# Shaping a minibinder against a bacterial DUF5615 protein

The surface that the binder covers on this bacterial DUF5615 domain-containing protein is made mostly of loops, with a few helix and strand residues alongside. It offers exposed backbone for hydrogen bonds, several aspartates and an arginine for charge pairing, and nonpolar patches of methionine, proline, leucine and isoleucine.

Target sequence: MKILIDMNLSPDWVAVFGRYNITAVHWSTVGDTREKDSVIMEWARTNGYIVFTHDLDFGSLLAATGANTPSVIQVRTQDILPSSIENIVISALNQFESSLFSGALLTVDKAQSRVRILPIKRG

The binder is a helical miniprotein of 69 residues that meets the target mainly through helices 2 and 4.

Starting sequence: SSLEDIFEELIEKIERYFGKKGRFLVQEFKQFYRERRKEKGSNPEEVKKEFEEYMKRKYPKFYDELMKQ

Here is the predicted structure of the unmutated complex.
Amino acid sequence: MKILIDMNLSPDWVAVFGRYNITAVHWSTVGDTREKDSVIMEWARTNGYIVFTHDLDFGSLLAATGANTPSVIQVRTQDILPSSIENIVISALNQFESSLFSGALLTVDKAQSRVRILPIKRG
Amino acid sequence: SSLEDIFEELIEKIERYFGKKGRFLVQEFKQFYRERRKEKGSNPEEVKKEFEEYMKRKYPKFYDELMKQ
């Protein structure tokens, strides 16, 4: 499992995921800090990464393109720092690992995480 | 107070330049500020400088772009 961390989430997530033997890279080490979501998403797809983000726009891009990949993990919590949400993020990854490998939009929330299988059918 | 004014000014600068991409920085600064507010005698300008030095060390790309403004 390889995770690309979007700019709106902390680079500290690289070390957090590392403790669970999950390879991660933060977009700030890859490209322009103000890059378009579509470019970030295409880079993730091409390089085999799952996108980890606090932005709803990646889900919208998946729906608009009808893409099967990349899988996207959307954090929808109020607090987004690793110290606040590490456990619920890791629990959600473990719960939905198979779906993330085959193509999914995973929404992480403090109450309940939800998964949608790609491609998203929005019309 | 002047501490709250400095706090708000830096958050507004981060949000103006980075928008949603700076959200984690805003949350880190809020946490940093909250911890320093518990300490008696905290100087607002010193707290701001401490956070800016932290950001320069830990997030140099964000720091460089923010300070070019």

The structures and all effects on binding are computational judgments drawn from a predicted interface, and none is measured. Each trial mutates the running best, at first the starting design, and is compared with it. Mutations always refer to the binder, and they are carried forward only when the design improves.

## Helices 2 and 4 against the target loops

Trial 1, Q27N/E65L, is expected to reduce affinity. In the starting binder, Q27 on helix 2 hydrogen-bonds to the backbone of target Q78 and I80 and rests against D79, I80 and L81. Binder E65, on helix 4, hydrogen-bonds to target T33. Asparagine has less reach than glutamine, and a leucine side chain cannot hydrogen-bond, so either mutation could be responsible. The variant cannot be placed reliably on the target, leaving its contacts unknown.

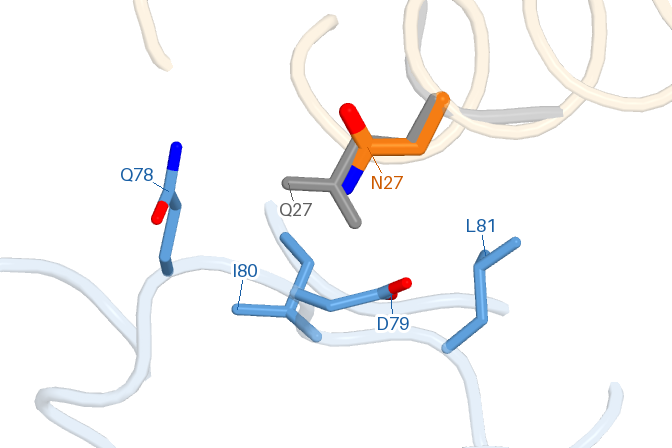
Q27N beside target Q78, D79, I80 and L81, with the old side chain in gray, the new one in orange and target residues in blue. The close-ups each come from a single predicted structure, whose polar contacts are dashed; only those that persist from model to model count as bonds in the text.

Trial 2, K21R/F62Y, leaves predicted affinity about the same. On helix 2, K21 forms salt bridges with target D6 and D37. R21 trades these for a hydrogen bond to the backbone of target T33 and lies against R34, which shares its positive charge. On helix 4, Y62 adds a hydrogen bond to the backbone of target M7 but loses the contact with H26. Gains and losses may cancel.

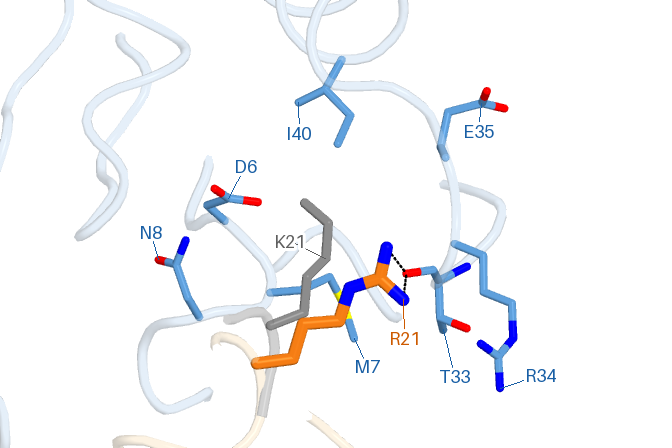
K21R among target residues including D6, M7, T33 and R34.

In trial 3, F24A gives a predicted loss. The F24 ring extends from helix 2 across target N8, L9, S10 and P11. The alanine variant has no dependable modelled position, but a methyl group cannot cover that stretch, so lost packing is the likely cause.

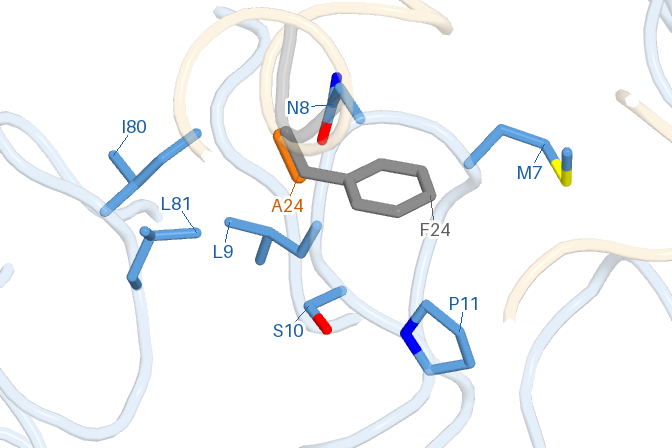
F24A with target M7 through P11, I80 and L81.

## The binder's tail and the site near target H54

Trial 4 makes K68E, with no appreciable change in predicted binding. Position 68 lies in the binder's C-terminal tail, where neither lysine nor glutamate holds a lasting contact with the target in this design. The starting design remains the running best.

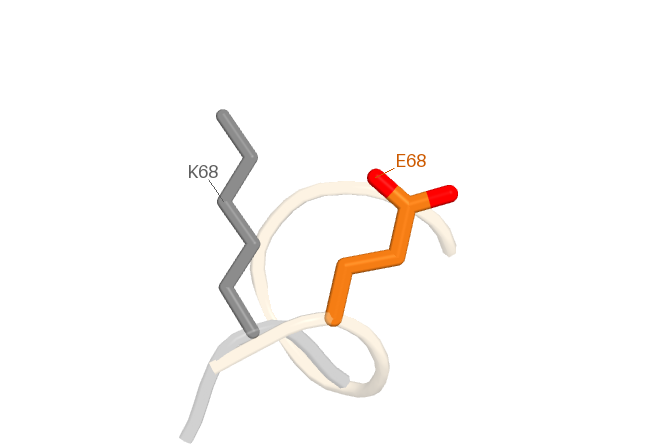
K68E, with no target residue near enough to be drawn.

Trial 5, R23A/K68E, is predicted to bind more tightly and becomes the running best. R23 on helix 2 hydrogen-bonds to target H54 and lies against H54 and I80, whereas A23 only grazes these residues and N8. Binder E68 still has no steady partner, and since K68E alone is neutral, R23A probably supplies the gain.

Elsewhere, binder F24 acquires a backbone-to-backbone hydrogen bond with target N8, while binder Y17 loses its hydrogen bond to target R34. Removing the bulky arginine may let helix 2 settle more closely against the target. A side chain can make contacts and still be a net cost.

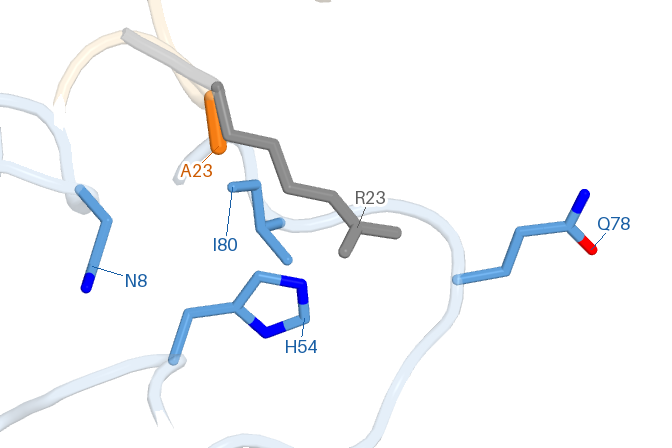
R23A with target N8, H54, Q78 and I80.

## Polar contacts around the interface

In trial 6, Y17F/K61L is predicted to bind more weakly. Y17 on helix 1 leans on target R34, which F17 scarcely reaches. K61 on helix 4 hydrogen-bonds to the backbone of target S28 and G31 and touches T33, whereas L61 merely rests against S28. Both mutations remove polar groups from a polar neighborhood, and their effects cannot be separated.

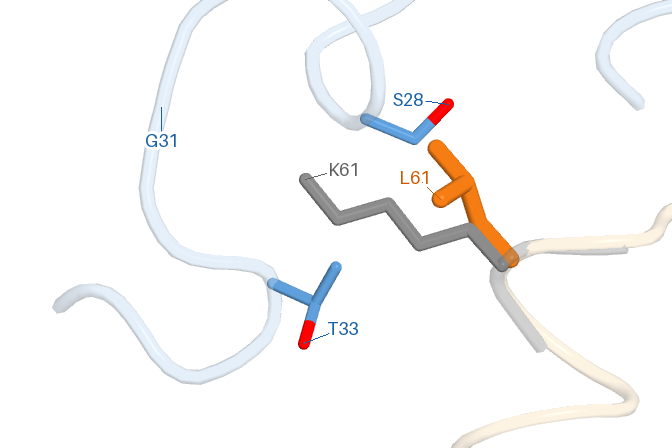
K61L with target S28, G31 and T33.

Trial 7 makes Q27N alone, and the result is a predicted loss. N27 keeps the hydrogen bond to the backbone of target I80 but gives up the bond to Q78 and the packing against D79. With one methylene fewer, the side chain seems unable to span this loop as glutamine does.

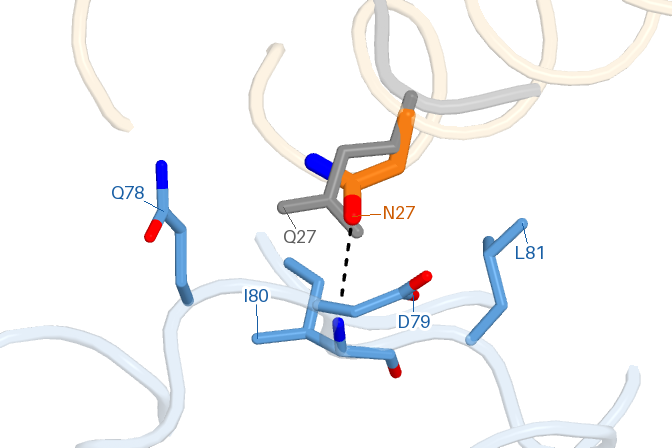
Q27N beside the target loop from Q78 to L81.

Trial 8, K58R, is expected to enhance affinity and is carried forward. Both lysine and arginine at this helix 3 position form a salt bridge with target D12, and the neighboring binder residue Y59 now packs against D12 as well. Arginine's flat guanidinium group pairs well with a carboxylate and may hold the aspartate where the tyrosine can reach it.

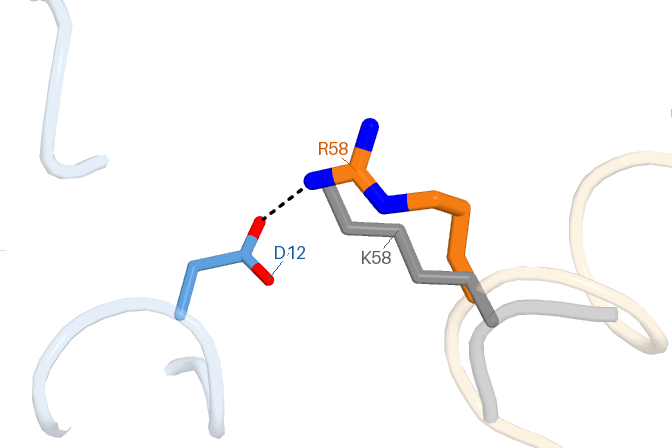
K58R with target D12.

Trial 9 combines Q27F/K61D and produces a large predicted loss. Binder Q27 and K61 both hydrogen-bond to target backbone, the former at Q78 and I80 and the latter at S28. Phenylalanine has no polar group to offer, and aspartate is short, negative and unable to donate a hydrogen bond to a carbonyl. Both anchors may therefore fail, although the modelled complex is too uncertain to show this.

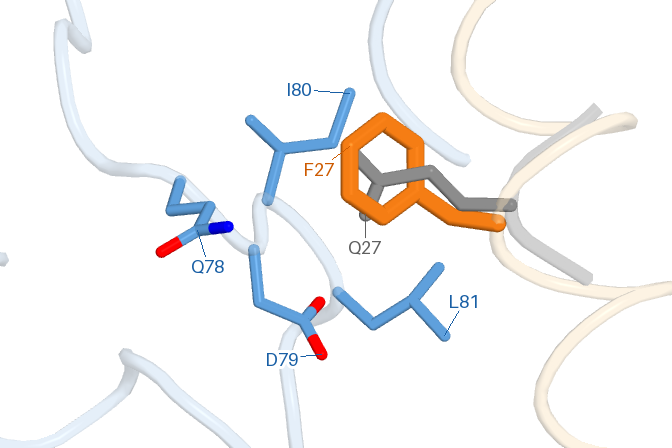
Q27F with target Q78, D79, I80 and L81.

## The surface around target M7 and R34

In trial 10, F62Y gives a predicted gain and joins the running best. Y62 preserves the ring's packing against target M7, P11 and H26 and adds hydrogen bonds to H26 and the backbone of M7. The hydroxyl appears to find partners without displacing the ring. In trial 2, alongside K21R on the starting design, the same tyrosine misses target H26, which may help explain the different outcome.

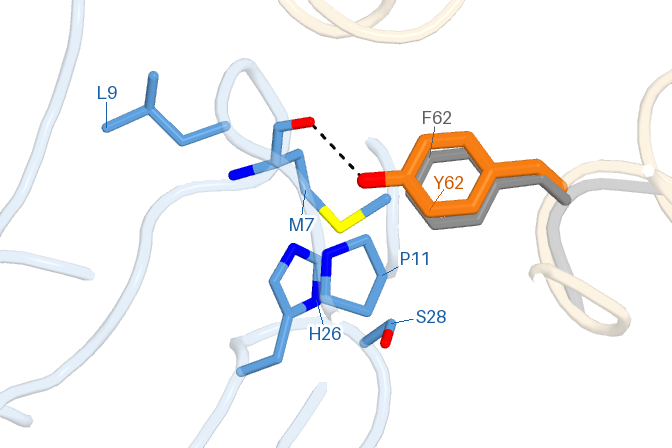
F62Y with target M7, L9, P11, H26 and S28.

Trial 11, Y17K/K21R, is expected to enhance affinity, and both mutations are kept. K17 gives up the tyrosine's contact with target R34. R21 again exchanges the salt bridges to target D6 and D37 for a hydrogen bond to the T33 backbone and packing against the like-charged R34. It stays on target M7 but loses a backbone hydrogen bond to N8.

These local changes look unpromising, but binder E65 moves from target T33 to form a salt bridge with R34, and binder E68 now pairs with R34 too. The gain plausibly comes from this rearrangement, though it cannot be assigned to either mutation alone. The glutamate carried along since trial 5 has acquired a role.

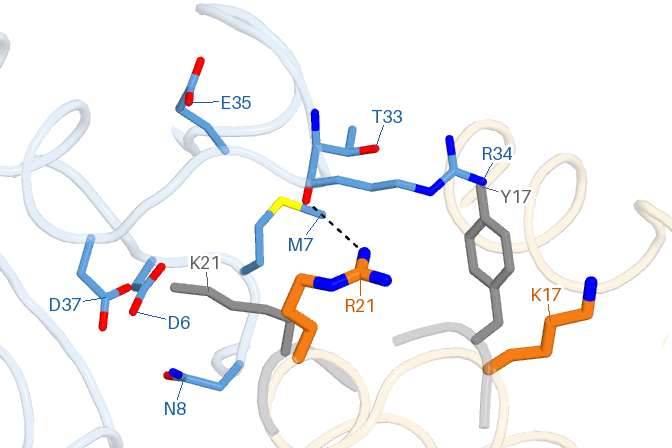
K21R and Y17K among target residues including D6, M7, T33, R34 and D37.

## The target loop from Q78 to L81

Trial 12, F18M/Q27N, is predicted to bind about as well as the running best. Neither side chain at position 18, on helix 1, engages the target steadily. N27 loses the hydrogen bond to target Q78 and the packing against I80, but retains the I80 backbone bond and its contacts with D79 and L81. Binder F24 now reaches target I80, while binder K61 stops packing against target S28.

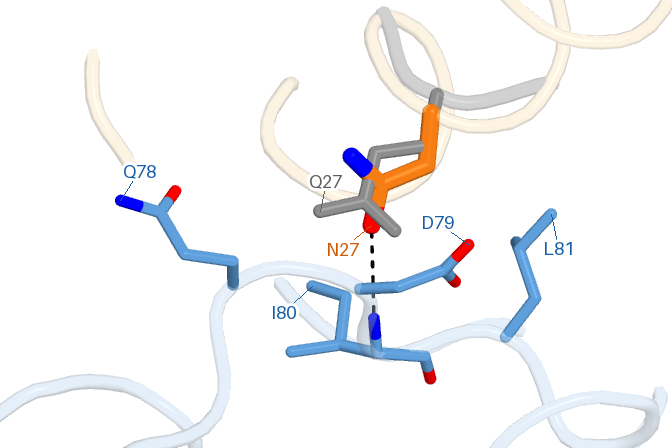
Q27N, from the F18M/Q27N variant, with target Q78 through L81.

With S2N/Q27N in trial 13, predicted affinity is essentially unchanged. Position 2, at the start of helix 1, has no lasting target contact before or after. N27 behaves as in trial 12, and binder F24 again picks up target I80.

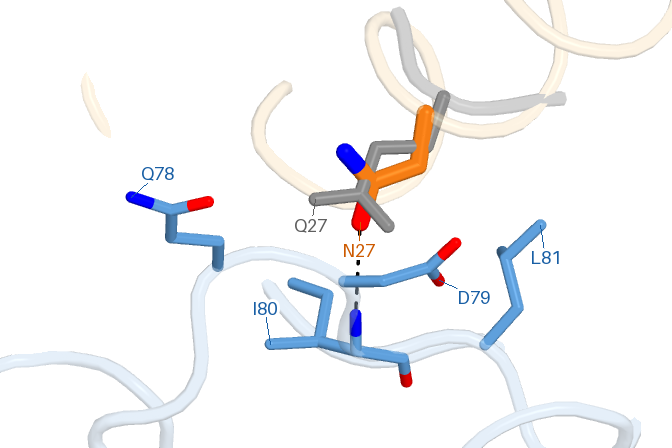
Q27N, from the S2N/Q27N variant, with target Q78 through L81.

Trial 14 makes Q27N by itself and is predicted to be neutral, suggesting that F18M and S2N have little effect either. The same mutation is a predicted loss in trial 7. Here, however, N27 keeps its contact with target D79, and binder F24 takes over packing against target I80, which may offset the missing Q78 bond. The cost of a substitution can depend on the rest of the design. The running best retains Q27.

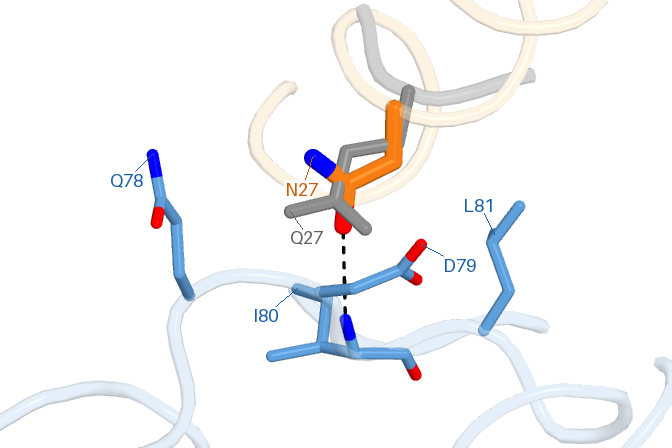
Q27N alone, with target Q78, D79, I80 and L81.

## Charged positions on helices 4 and 2

Trial 15, E65L, is expected to reduce affinity. E65 lies along target R34 and forms a salt bridge with it, while L65 only brushes T33 and R34. Leucine apparently supplies too little packing to replace the charge pair.

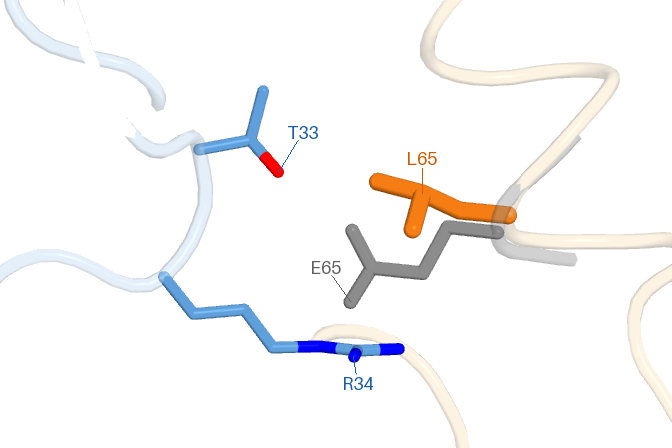
E65L with target T33 and R34.

In trial 16, K38E makes no clear difference to predicted binding and is not kept. This helix 2 position has no persistent target contact with either charge, so the reversal probably has little to act on.

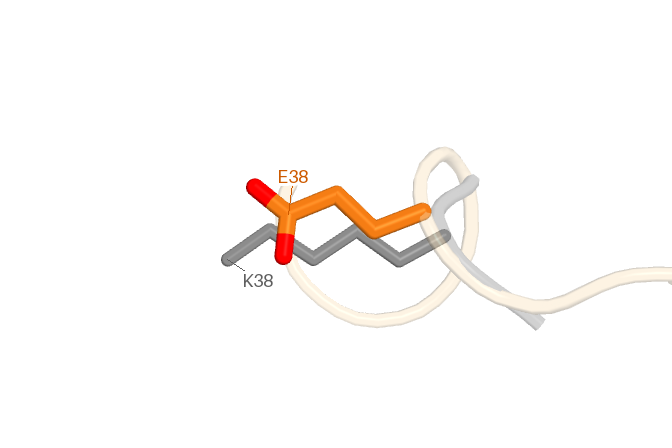
K38E, with no target residue close enough to appear.

## Aromatic residues along target M7 to D12

Trial 17, F24Y, is predicted to bind much more weakly. Y24 still covers target N8 through P11, but its backbone hydrogen bond with N8 is gone. Binder Y59 also loses its packing against target D12, and binder Y62 loses both its hydrogen bond and its packing with target H26. The site may have no room for the hydroxyl, forcing the binder to shift. The substitution that helps at position 62 in trial 10 is thus costly here.

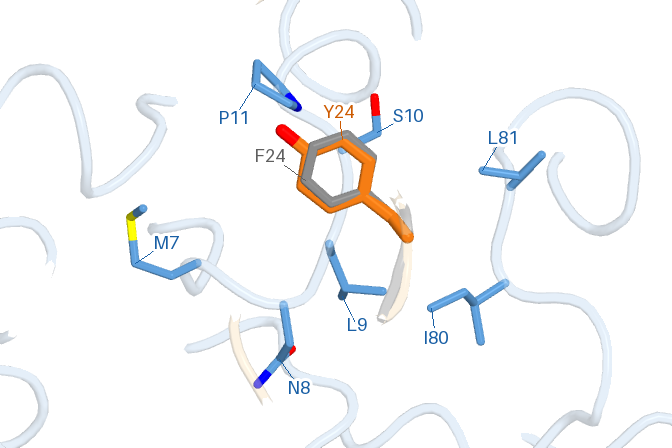
F24Y with target M7 through P11, I80 and L81.

Trial 18, Y59L/Y62I, brings a large predicted loss. L59, in the loop before helix 4, keeps contact with target P11 but loses the packing and hydrogen bond with D12. I62 touches target M7 and T33 but leaves H26 and makes none of the tyrosine's hydrogen bonds. The backbone bond from binder F24 to target N8 and the packing of binder K61 against target S28 also disappear. A new hydrogen bond from binder E28 to target S10 evidently does not compensate. Smaller aliphatic side chains seem a poor match for this partly polar surface, though each mutation's share is unknown.

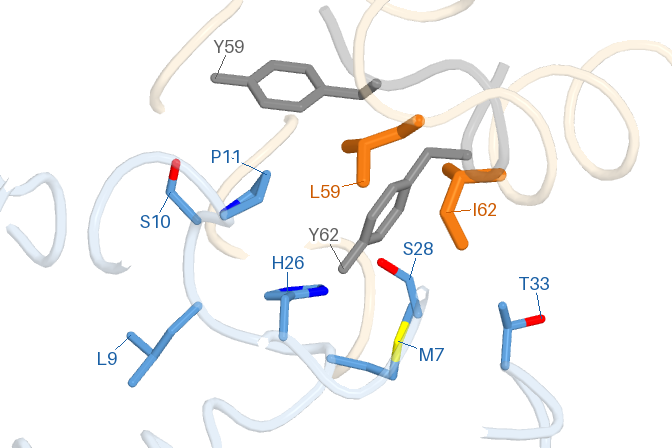
Y62I and Y59L among target residues including M7, P11, H26 and T33.

## What the target wants from a binder

The best design overall comes from trial 11 and carries Y17K/K21R/R23A/K58R/F62Y/K68E. It is predicted to bind much more tightly than the starting design, and its interface is modelled with confidence.

Final sequence: SSLEDIFEELIEKIERKFGKRGAFLVQEFKQFYRERRKEKGSNPEEVKKEFEEYMKRRYPKYYDELMEQ

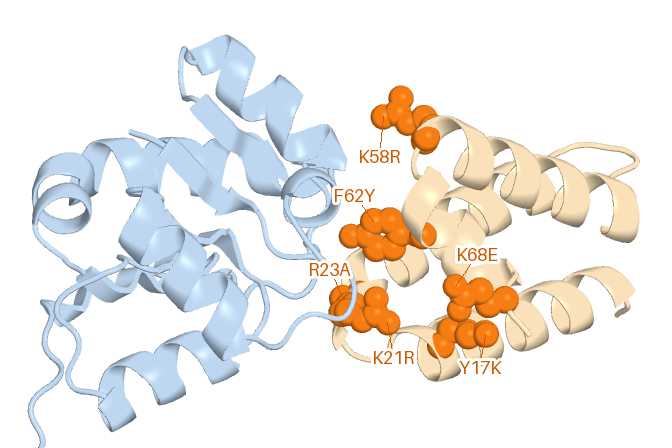
The whole final complex, with the target in pale blue, the binder in pale orange and side chains that differ from the start as orange spheres.

The predictions favor aromatic side chains along target M7 to D12. Binder position 24 needs phenylalanine, faring worse with alanine and far worse with tyrosine, and position 23 beside it does better with a small alanine than with arginine. Tyrosines suit binder positions 59 and 62, where they combine packing with hydrogen bonds to target D12, H26 and the M7 backbone.

Around these rings, the predictions favor complementary charges. Binder R58 pairs with target D12, and binder E65 and E68 pair with target R34, an arrangement that appears once K17 and R21 are introduced together. Binder K20 pairs with target D55 and D57, although no trial tests it. Binder Q27 and K61 supply hydrogen bonds to exposed target backbone, with asparagine at 27 tolerated only in the final background.

The changes to avoid, by these predictions, are shrinking or hydroxylating F24, making position 65 nonpolar, replacing both tyrosines with aliphatic residues, and removing the hydrogen-bond donors at 27 and 61 together. The mutations tried at binder positions 2, 18 and 38, which make no steady contact with the target, are expected to matter little.